Q: The target is a DUF2147 domain-containing protein from the Sinorhizobium/Ensifer group: MKIVIRRMMMATAVMLLTTGAAHADPIEGDFRTPKTGATAKVAACGASFCMTYTSGAFNGKQFAAFASTGNGKYSGKLIDFTNGGKEYTGKAEIAGSDIKVSGCVMGGLVCKDEIFKRL

The starting minibinder is: PEKLTEEEFARLYDTDPERAAAILQEYKEIVRRNGGPYANTPDARRYRRYKAAIFAKMFGFGKSSDDDDQ

Structure prediction before any mutation:
Amino acid sequence: MKIVIRRMMMATAVMLLTTGAAHADPIEGDFRTPKTGATAKVAACGASFCMTYTSGAFNGKQFAAFASTGNGKYSGKLIDFTNGGKEYTGKAEIAGSDIKVSGCVMGGLVCKDEIFKRL
Amino acid sequence: PEKLTEEEFARLYDTDPERAAAILQEYKEIVRRNGGPYANTPDARRYRRYKAAIFAKMFGFGKSSDDDDQ
Repeated sequence: MKIVIRRMMMATAVMLLTTGAAHADPIEGDFRTPKTGATAKVAACGASFCMTYTSGAFNGKQFAAFASTGNGKYSGKLIDFTNGGKEYTGKAEIAGSDIKVSGCVMGGLVCKDEIFKRL
Repeated sequence: PEKLTEEEFARLYDTDPERAAAILQEYKEIVRRNGGPYANTPDARRYRRYKAAIFAKMFGFGKSSDDDDQ
């Protein structure tokens, strides 16, 4: 008479394989800002995505924090360090491998755009 | 609505940006009712000139924008 022993070994490997590095948001990466040529890093910072210069006069300074609003769009705050730290309402949009970053004033009545080229 | 020159509007933005925004929002609504922001009307032209004056004051981290009414 054979003993029927069911051994259920449930590995947690599925969770480990599917959730880590493969879920980087499309906005994340290293970019060149075209106005000054300074580089910037975009990375998750809590529930937001923070943008920090990685070269140029403001190296190490965080200049933006954005939250996803869906459909490859983001909104938040931008800081212009060359103009006394003036704050803009920020928007961003995925543009292929690049991102379009906008600074707006007066509640979005006037906006200016920049394409950050992915490095 | 208040009829400032382009220069007066730009100065108002520097000293009282909330009032400048209120004026521009008022013109936005007027032009929405009267052929849109690109109509060949005095109010639409003033609306566009006010936006361009503010755009020129912004630090240029962008070169092209769909919101640019110049």

How does it sit?

A: All structures and outcomes here are model predictions, not experimental results. The binder has 70 residues, so higher numbers always belong to the target. Its three helices gather around the target's hydrophobic Val105, Met106, Leu109 and Val110, and the third also reaches Tyr88, Cys111 and Lys112. This design is the first incumbent, the one to beat.

Q: The first trial is A20I+G60A. Binder Ala20, in helix 2, grazes target Met106, and Gly60, in a loop, grazes target Lys35. Does the pair help or hurt?

A: It hurts predicted binding, and no reliable pose emerges. Crowding or lost loop flexibility could be responsible, but neither replacement is isolated.

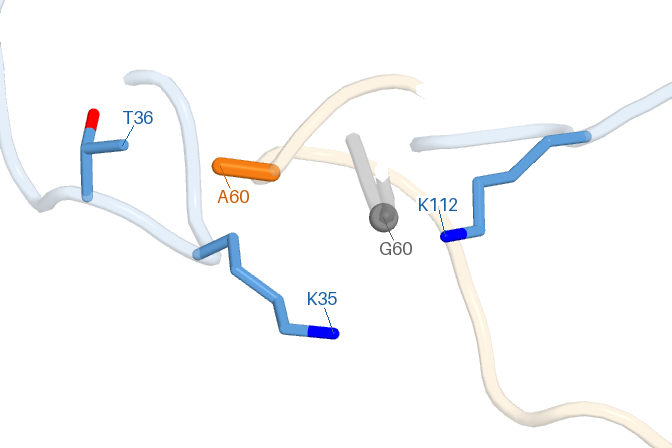
G60A beside target Lys35, Thr36 and Lys112, with the old side chain gray, the new one orange and target residues blue. Throughout, dashed lines are the polar contacts of just the one model drawn; the text follows the consensus of the predictions, so the two can differ.

Q: Binder Ile23, in helix 2, has no lasting target contact. Should I23L be avoided?

A: Not necessarily; it's predicted to be neutral, so the incumbent stays. Leucine also sits out of contact, though binder Phe61 now meets target Val101.

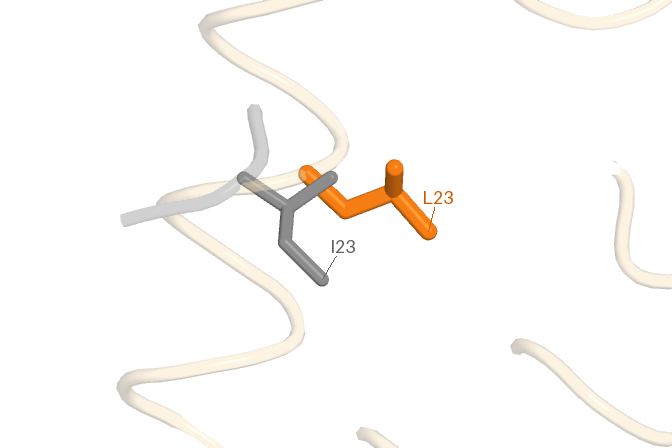
I23L, with no target residue near enough to draw.

Q: Binder Tyr13, in helix 1, hydrogen-bonds to target Lys86 and touches Val105 and Met106. Phe55, in helix 3, lies against Cys111 and Lys112, with a backbone hydrogen bond to the latter. Would Y13F+F55Y bind less well than the incumbent?

A: No, it is predicted to bind better and becomes the incumbent. In a shifted pose, Phe13 touches Met106 and Tyr55 meets Val110 and Lys112. Binder Met58 moves its backbone hydrogen bond from Lys112 to Tyr88 and leaves Val110 and Cys111, while Phe59 picks up Cys111. The new seating may fit better, but neither replacement can take sole credit.

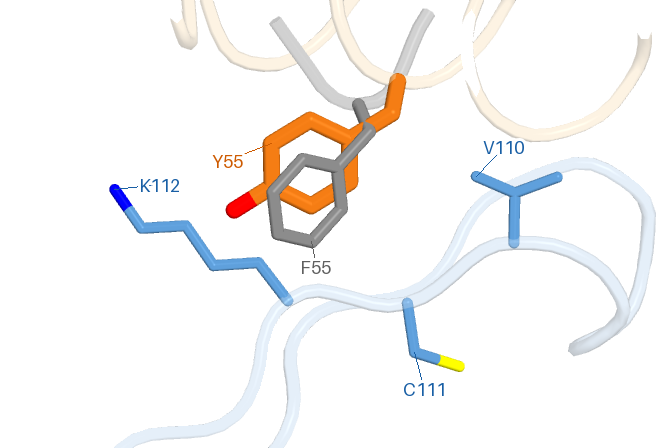
F55Y with target Val110, Cys111 and Lys112.

Q: Binder Phe9, in helix 1, brushes Met106, while Phe59, in helix 3, rests on Tyr88, Gly103, Cys111 and Lys112. Does F9V+F59I undermine what the incumbent does well?

A: Yes, it undermines predicted binding. The pose moves, Val9 has no stable contact and Ile59 only skims the target. Smaller, branched side chains probably cannot fill the space the rings occupy.

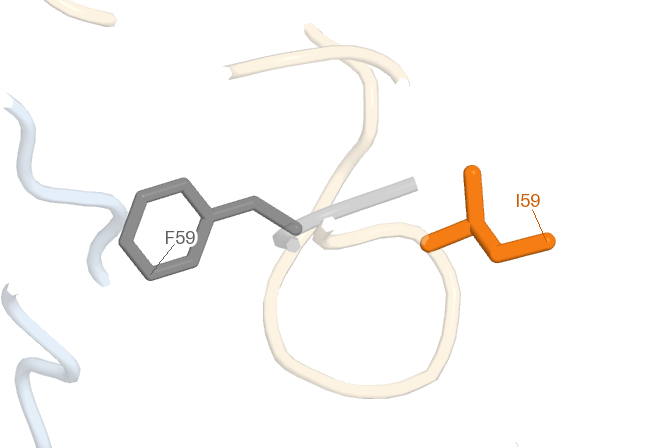
F59I, with the old binder laid onto the new pose and no target residue near enough to draw.

Q: In binder helix 3, Ile54 touches Met106 and Val110, and Tyr55 touches Val110 and Lys112. What do you predict for target engagement with I54F+Y55F?

A: Probably far weaker engagement, with no dependable pose. Since the starting design accommodates Phe55, the bulk of Phe54 is a plausible but unproven cause.

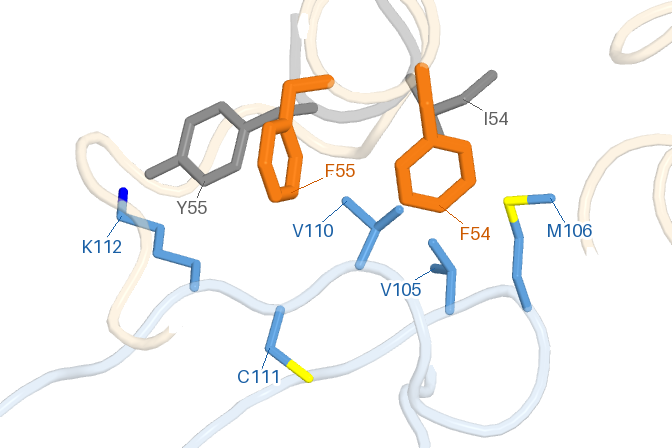
I54F+Y55F laid onto the earlier pose, with target Val105, Met106, Val110, Cys111 and Lys112.

Q: Does Y55H alone, replacing that tyrosine against Val110 and Lys112, help or hurt?

A: It hurts modelled binding. His55 keeps Val110 but loses Lys112, and binder Phe59 leaves Gly103, although Ser65 gains a hydrogen bond to Asp113. The smaller, more polar ring probably covers this patch less well.

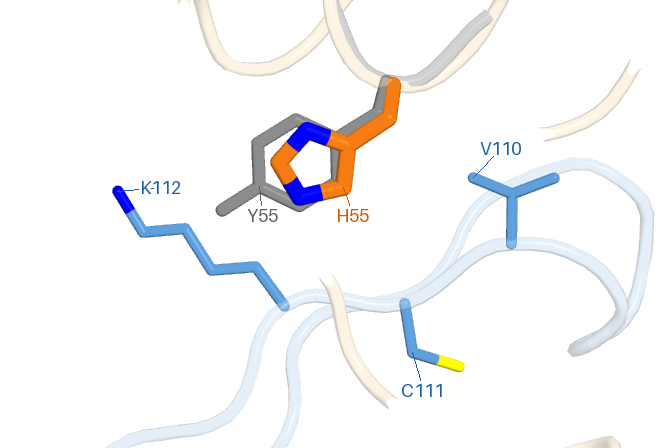
Y55H with target Val110, Cys111 and Lys112.

Q: Binder Ala21, in helix 2, sits against Met106, and Lys51, in helix 3, against Val110. Should A21Y+K51F be avoided?

A: Yes, predicted binding drops sharply. Tyr21 touches both Met106 and Leu109, and Phe51 still touches Val110, so the contacts don't explain the loss.

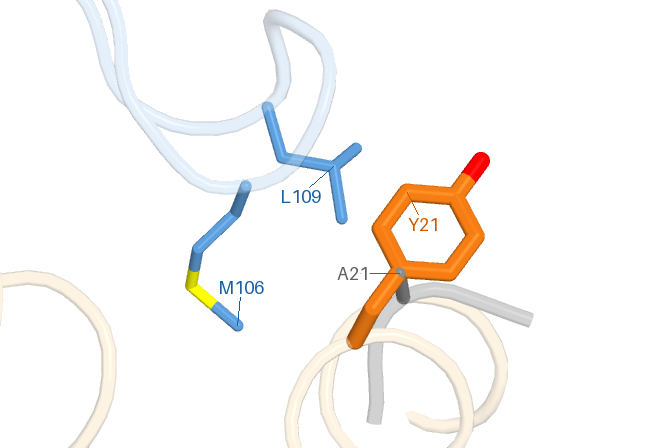
A21Y with target Met106 and Leu109.

Q: Binder Met58, in helix 3, touches Val105 and makes a backbone hydrogen bond to Tyr88. Would the M58E variant bind less well than the incumbent?

A: No, it is expected to bind better, and the replacement is carried forward. Glu58 keeps Val105 and trades the Tyr88 bond for a salt bridge with target Lys86. Glutamate seems to suit this border of the hydrophobic patch: its methylene groups can lie against valine while its negative tip pairs with lysine.

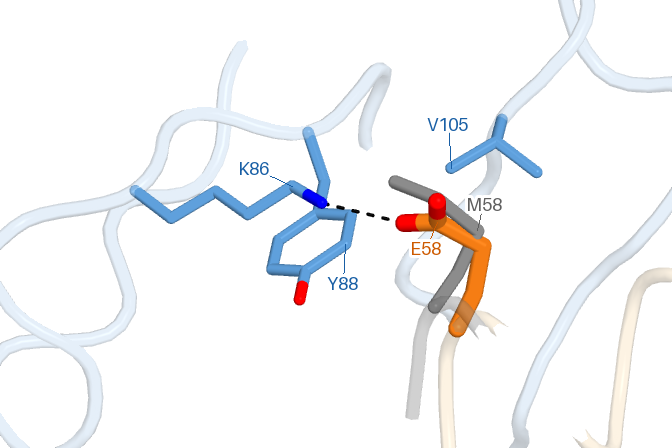
M58E with target Lys86, Tyr88 and Val105.

Q: Binder Ala20 lightly touches Met106, and Tyr55 now covers Val110, Cys111 and Lys112. Does A20R+Y55R undermine the incumbent's fit?

A: Yes, severely, in the prediction, and the binder cannot be placed with confidence. Burying charge beside hydrophobic residues is costly, and target Lys112 might repel Arg55, but there are no reliable contacts to confirm either idea.

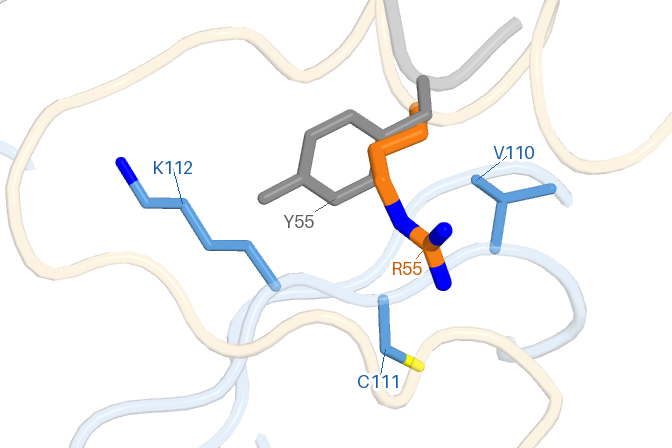
Y55R laid onto the earlier pose, with target Val110, Cys111 and Lys112.

Q: Binder Gln25, in helix 2, leans on Leu109, and Ser65, in the tail loop, hydrogen-bonds to Asp113. Predict the consequence of Q25D+S65L.

A: Probably weaker engagement. The pose shifts, and Asp25 still meets Leu109, but Leu65 finds no regular partner. Losing serine's hydrogen bond or putting a charge beside Leu109 could each contribute.

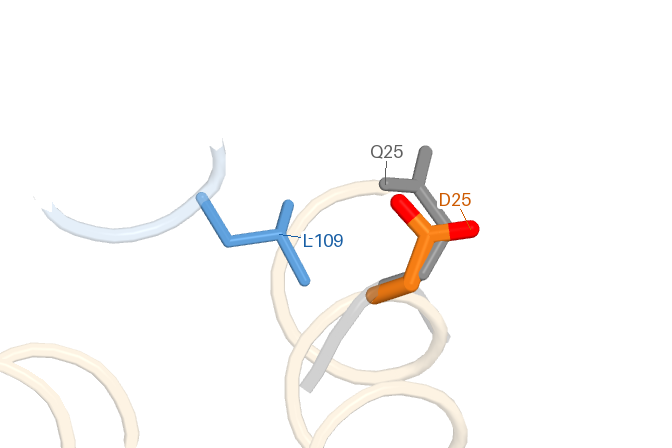
Q25D with target Leu109.

Q: Binder Ile54 contacts Met106 and Val110, while Glu58 pairs with Lys86 and touches Val105. Does I54M+E58V help or hurt?

A: It hurts predicted binding badly. Met54 keeps only Val110, and Val58 only Val105. The pose changes, and binder Phe9 and Leu24 also leave Met106. The likely cost is the missing salt bridge, the looser hold on Met106, or both.

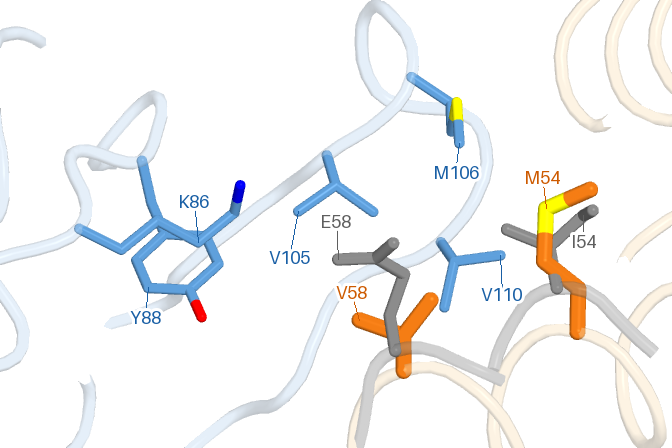
I54M+E58V with target Lys86, Tyr88, Val105, Met106 and Val110.

Q: In the binder's tail, Phe61 has no persistent contact, and Ser64 hydrogen-bonds to the backbone of Cys111. Should F61K+S64P be avoided?

A: No, it boosts predicted binding and gives a new incumbent. Lys61 stays free and Pro64 only brushes Cys111, but binder Ser65 now rests on Cys111, and Asp67 forms a salt bridge with Lys100, despite approaching the like-charged Glu93. Proline may steady the tail, and lysine may suit an exposed position, though their effects aren't separated.

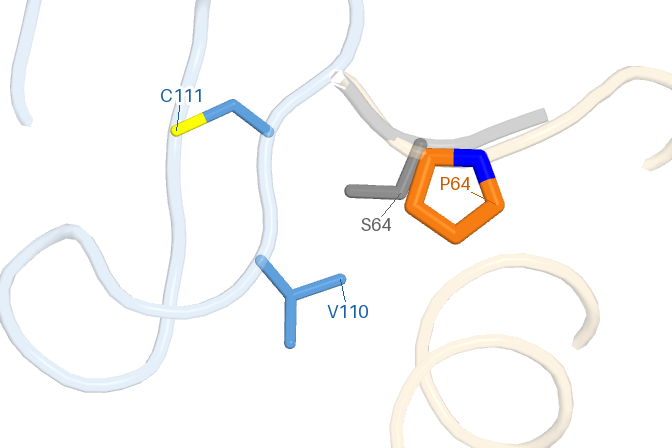
S64P with target Val110 and Cys111.

Q: Binder Arg45, in helix 3, makes no sustained target contact. Would R45E bind less well?

A: No, about as well by prediction, and the incumbent stands. Glu45 is also out of contact, which probably explains why reversing the charge matters little.

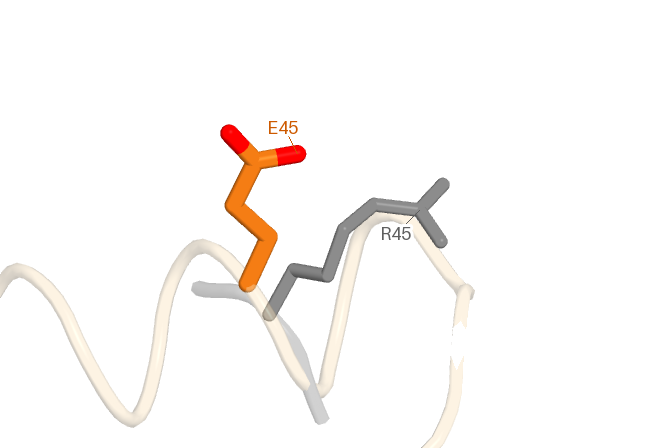
R45E, with no target residue near enough to draw.

Q: Binder Tyr55 spans Val110, Cys111 and Lys112, and Phe59 meets Tyr88 and Lys112. Does Y55R+F59A undermine that arrangement?

A: Yes, computed binding falls steeply, leaving no trustworthy pose. Removing both rings probably strips away much of helix 3's packing surface.

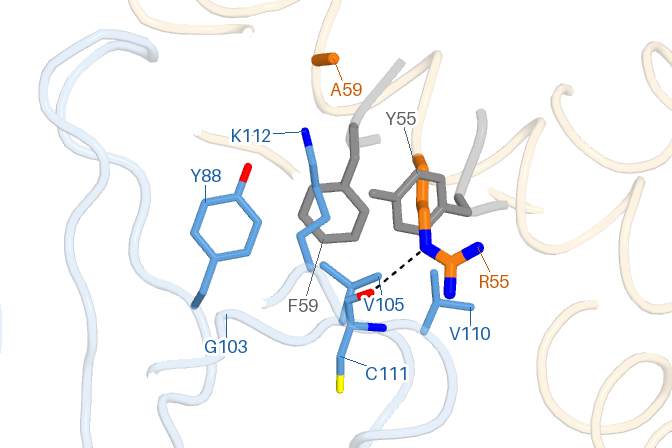
Y55R+F59A with target Tyr88, Gly103, Val105, Val110, Cys111 and Lys112.

Q: Binder Phe13 lies on Val105 and Met106, with Phe59 still on Tyr88 and Lys112. What would F13M+F59V do to engagement?

A: Probably weaken it greatly. Met13 holds no steady contact, and Val59 scarcely reaches Tyr88 and Lys112. Binder Phe9 and Leu24 lose Met106, and Tyr55 loses Cys111. The tail gains contacts, but these apparently cannot make up for the aromatic packing.

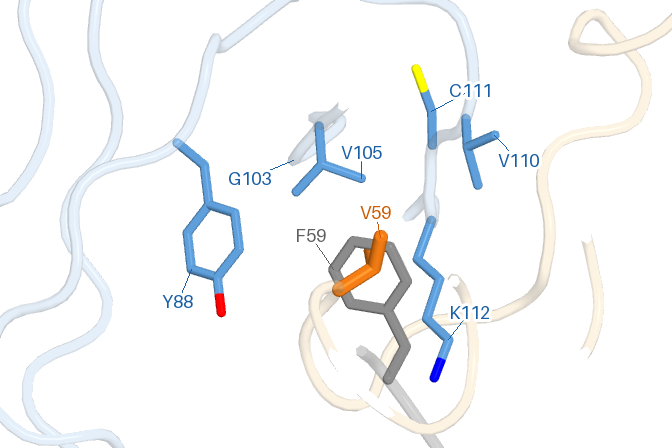
F59V with target Tyr88, Gly103, Val105, Val110, Cys111 and Lys112.

Q: Binder Ala21 touches Met106, while Lys51 now just skirts Leu109 and Val110. Does A21N+K51R help or hurt?

A: It hurts predicted binding. Asn21 keeps Met106, Arg51 touches Val110 and hydrogen-bonds to the Leu109 backbone, and binder Lys28 and Glu58 gain contacts with Leu109 and Tyr88, respectively. However, Ile54 loses Met106. A polar amide may suit that methionine poorly, but the contacts give no clear explanation.

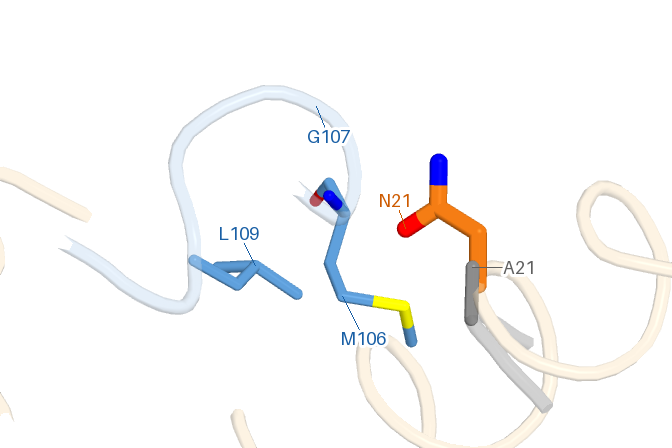
A21N with target Met106, Gly107 and Leu109.

Q: Which design is best overall?

A: The one carrying Y13F+F55Y+M58E+F61K+S64P. It is predicted to bind far better than the start, with a confidently modelled interface: PEKLTEEEFARLFDTDPERAAAILQEYKEIVRRNGGPYANTPDARRYRRYKAAIYAKEFGKGKPSDDDDQ

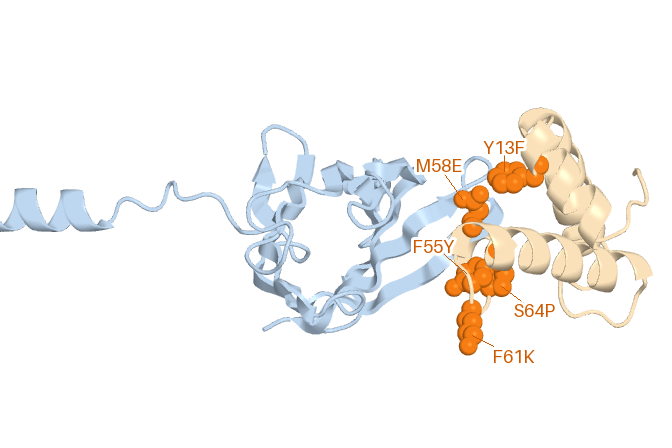
The final complex, with the target pale blue, the binder pale orange and side chains that differ from the start as orange spheres.

Q: What does this target want from a binder?

A: The predictions favor a largely hydrophobic cradle for target Met106 and its neighbors, built from binder Phe9, Phe13, a small Ala21, Leu24 and Ile54, with Gln25 against Leu109. They favor aromatic rings at binder positions 55 and 59, covering target Tyr88 and Val110 through Lys112, and glutamate at 58 to pair with Lys86. Single replacements support tyrosine over histidine at 55 and glutamate over methionine at 58; the other preferences rest on paired changes or contacts alone.

In the favored tail, which carries Lys61 and Pro64, Ser65 hydrogen-bonds to target Cys111 and Asp113, while Asp67 and Asp68 pair with target Lys100 and Lys91. The predictions disfavor variants that shrink binder Phe59, put arginine at 55, enlarge Ala20 or Ala21, or replace Ile54.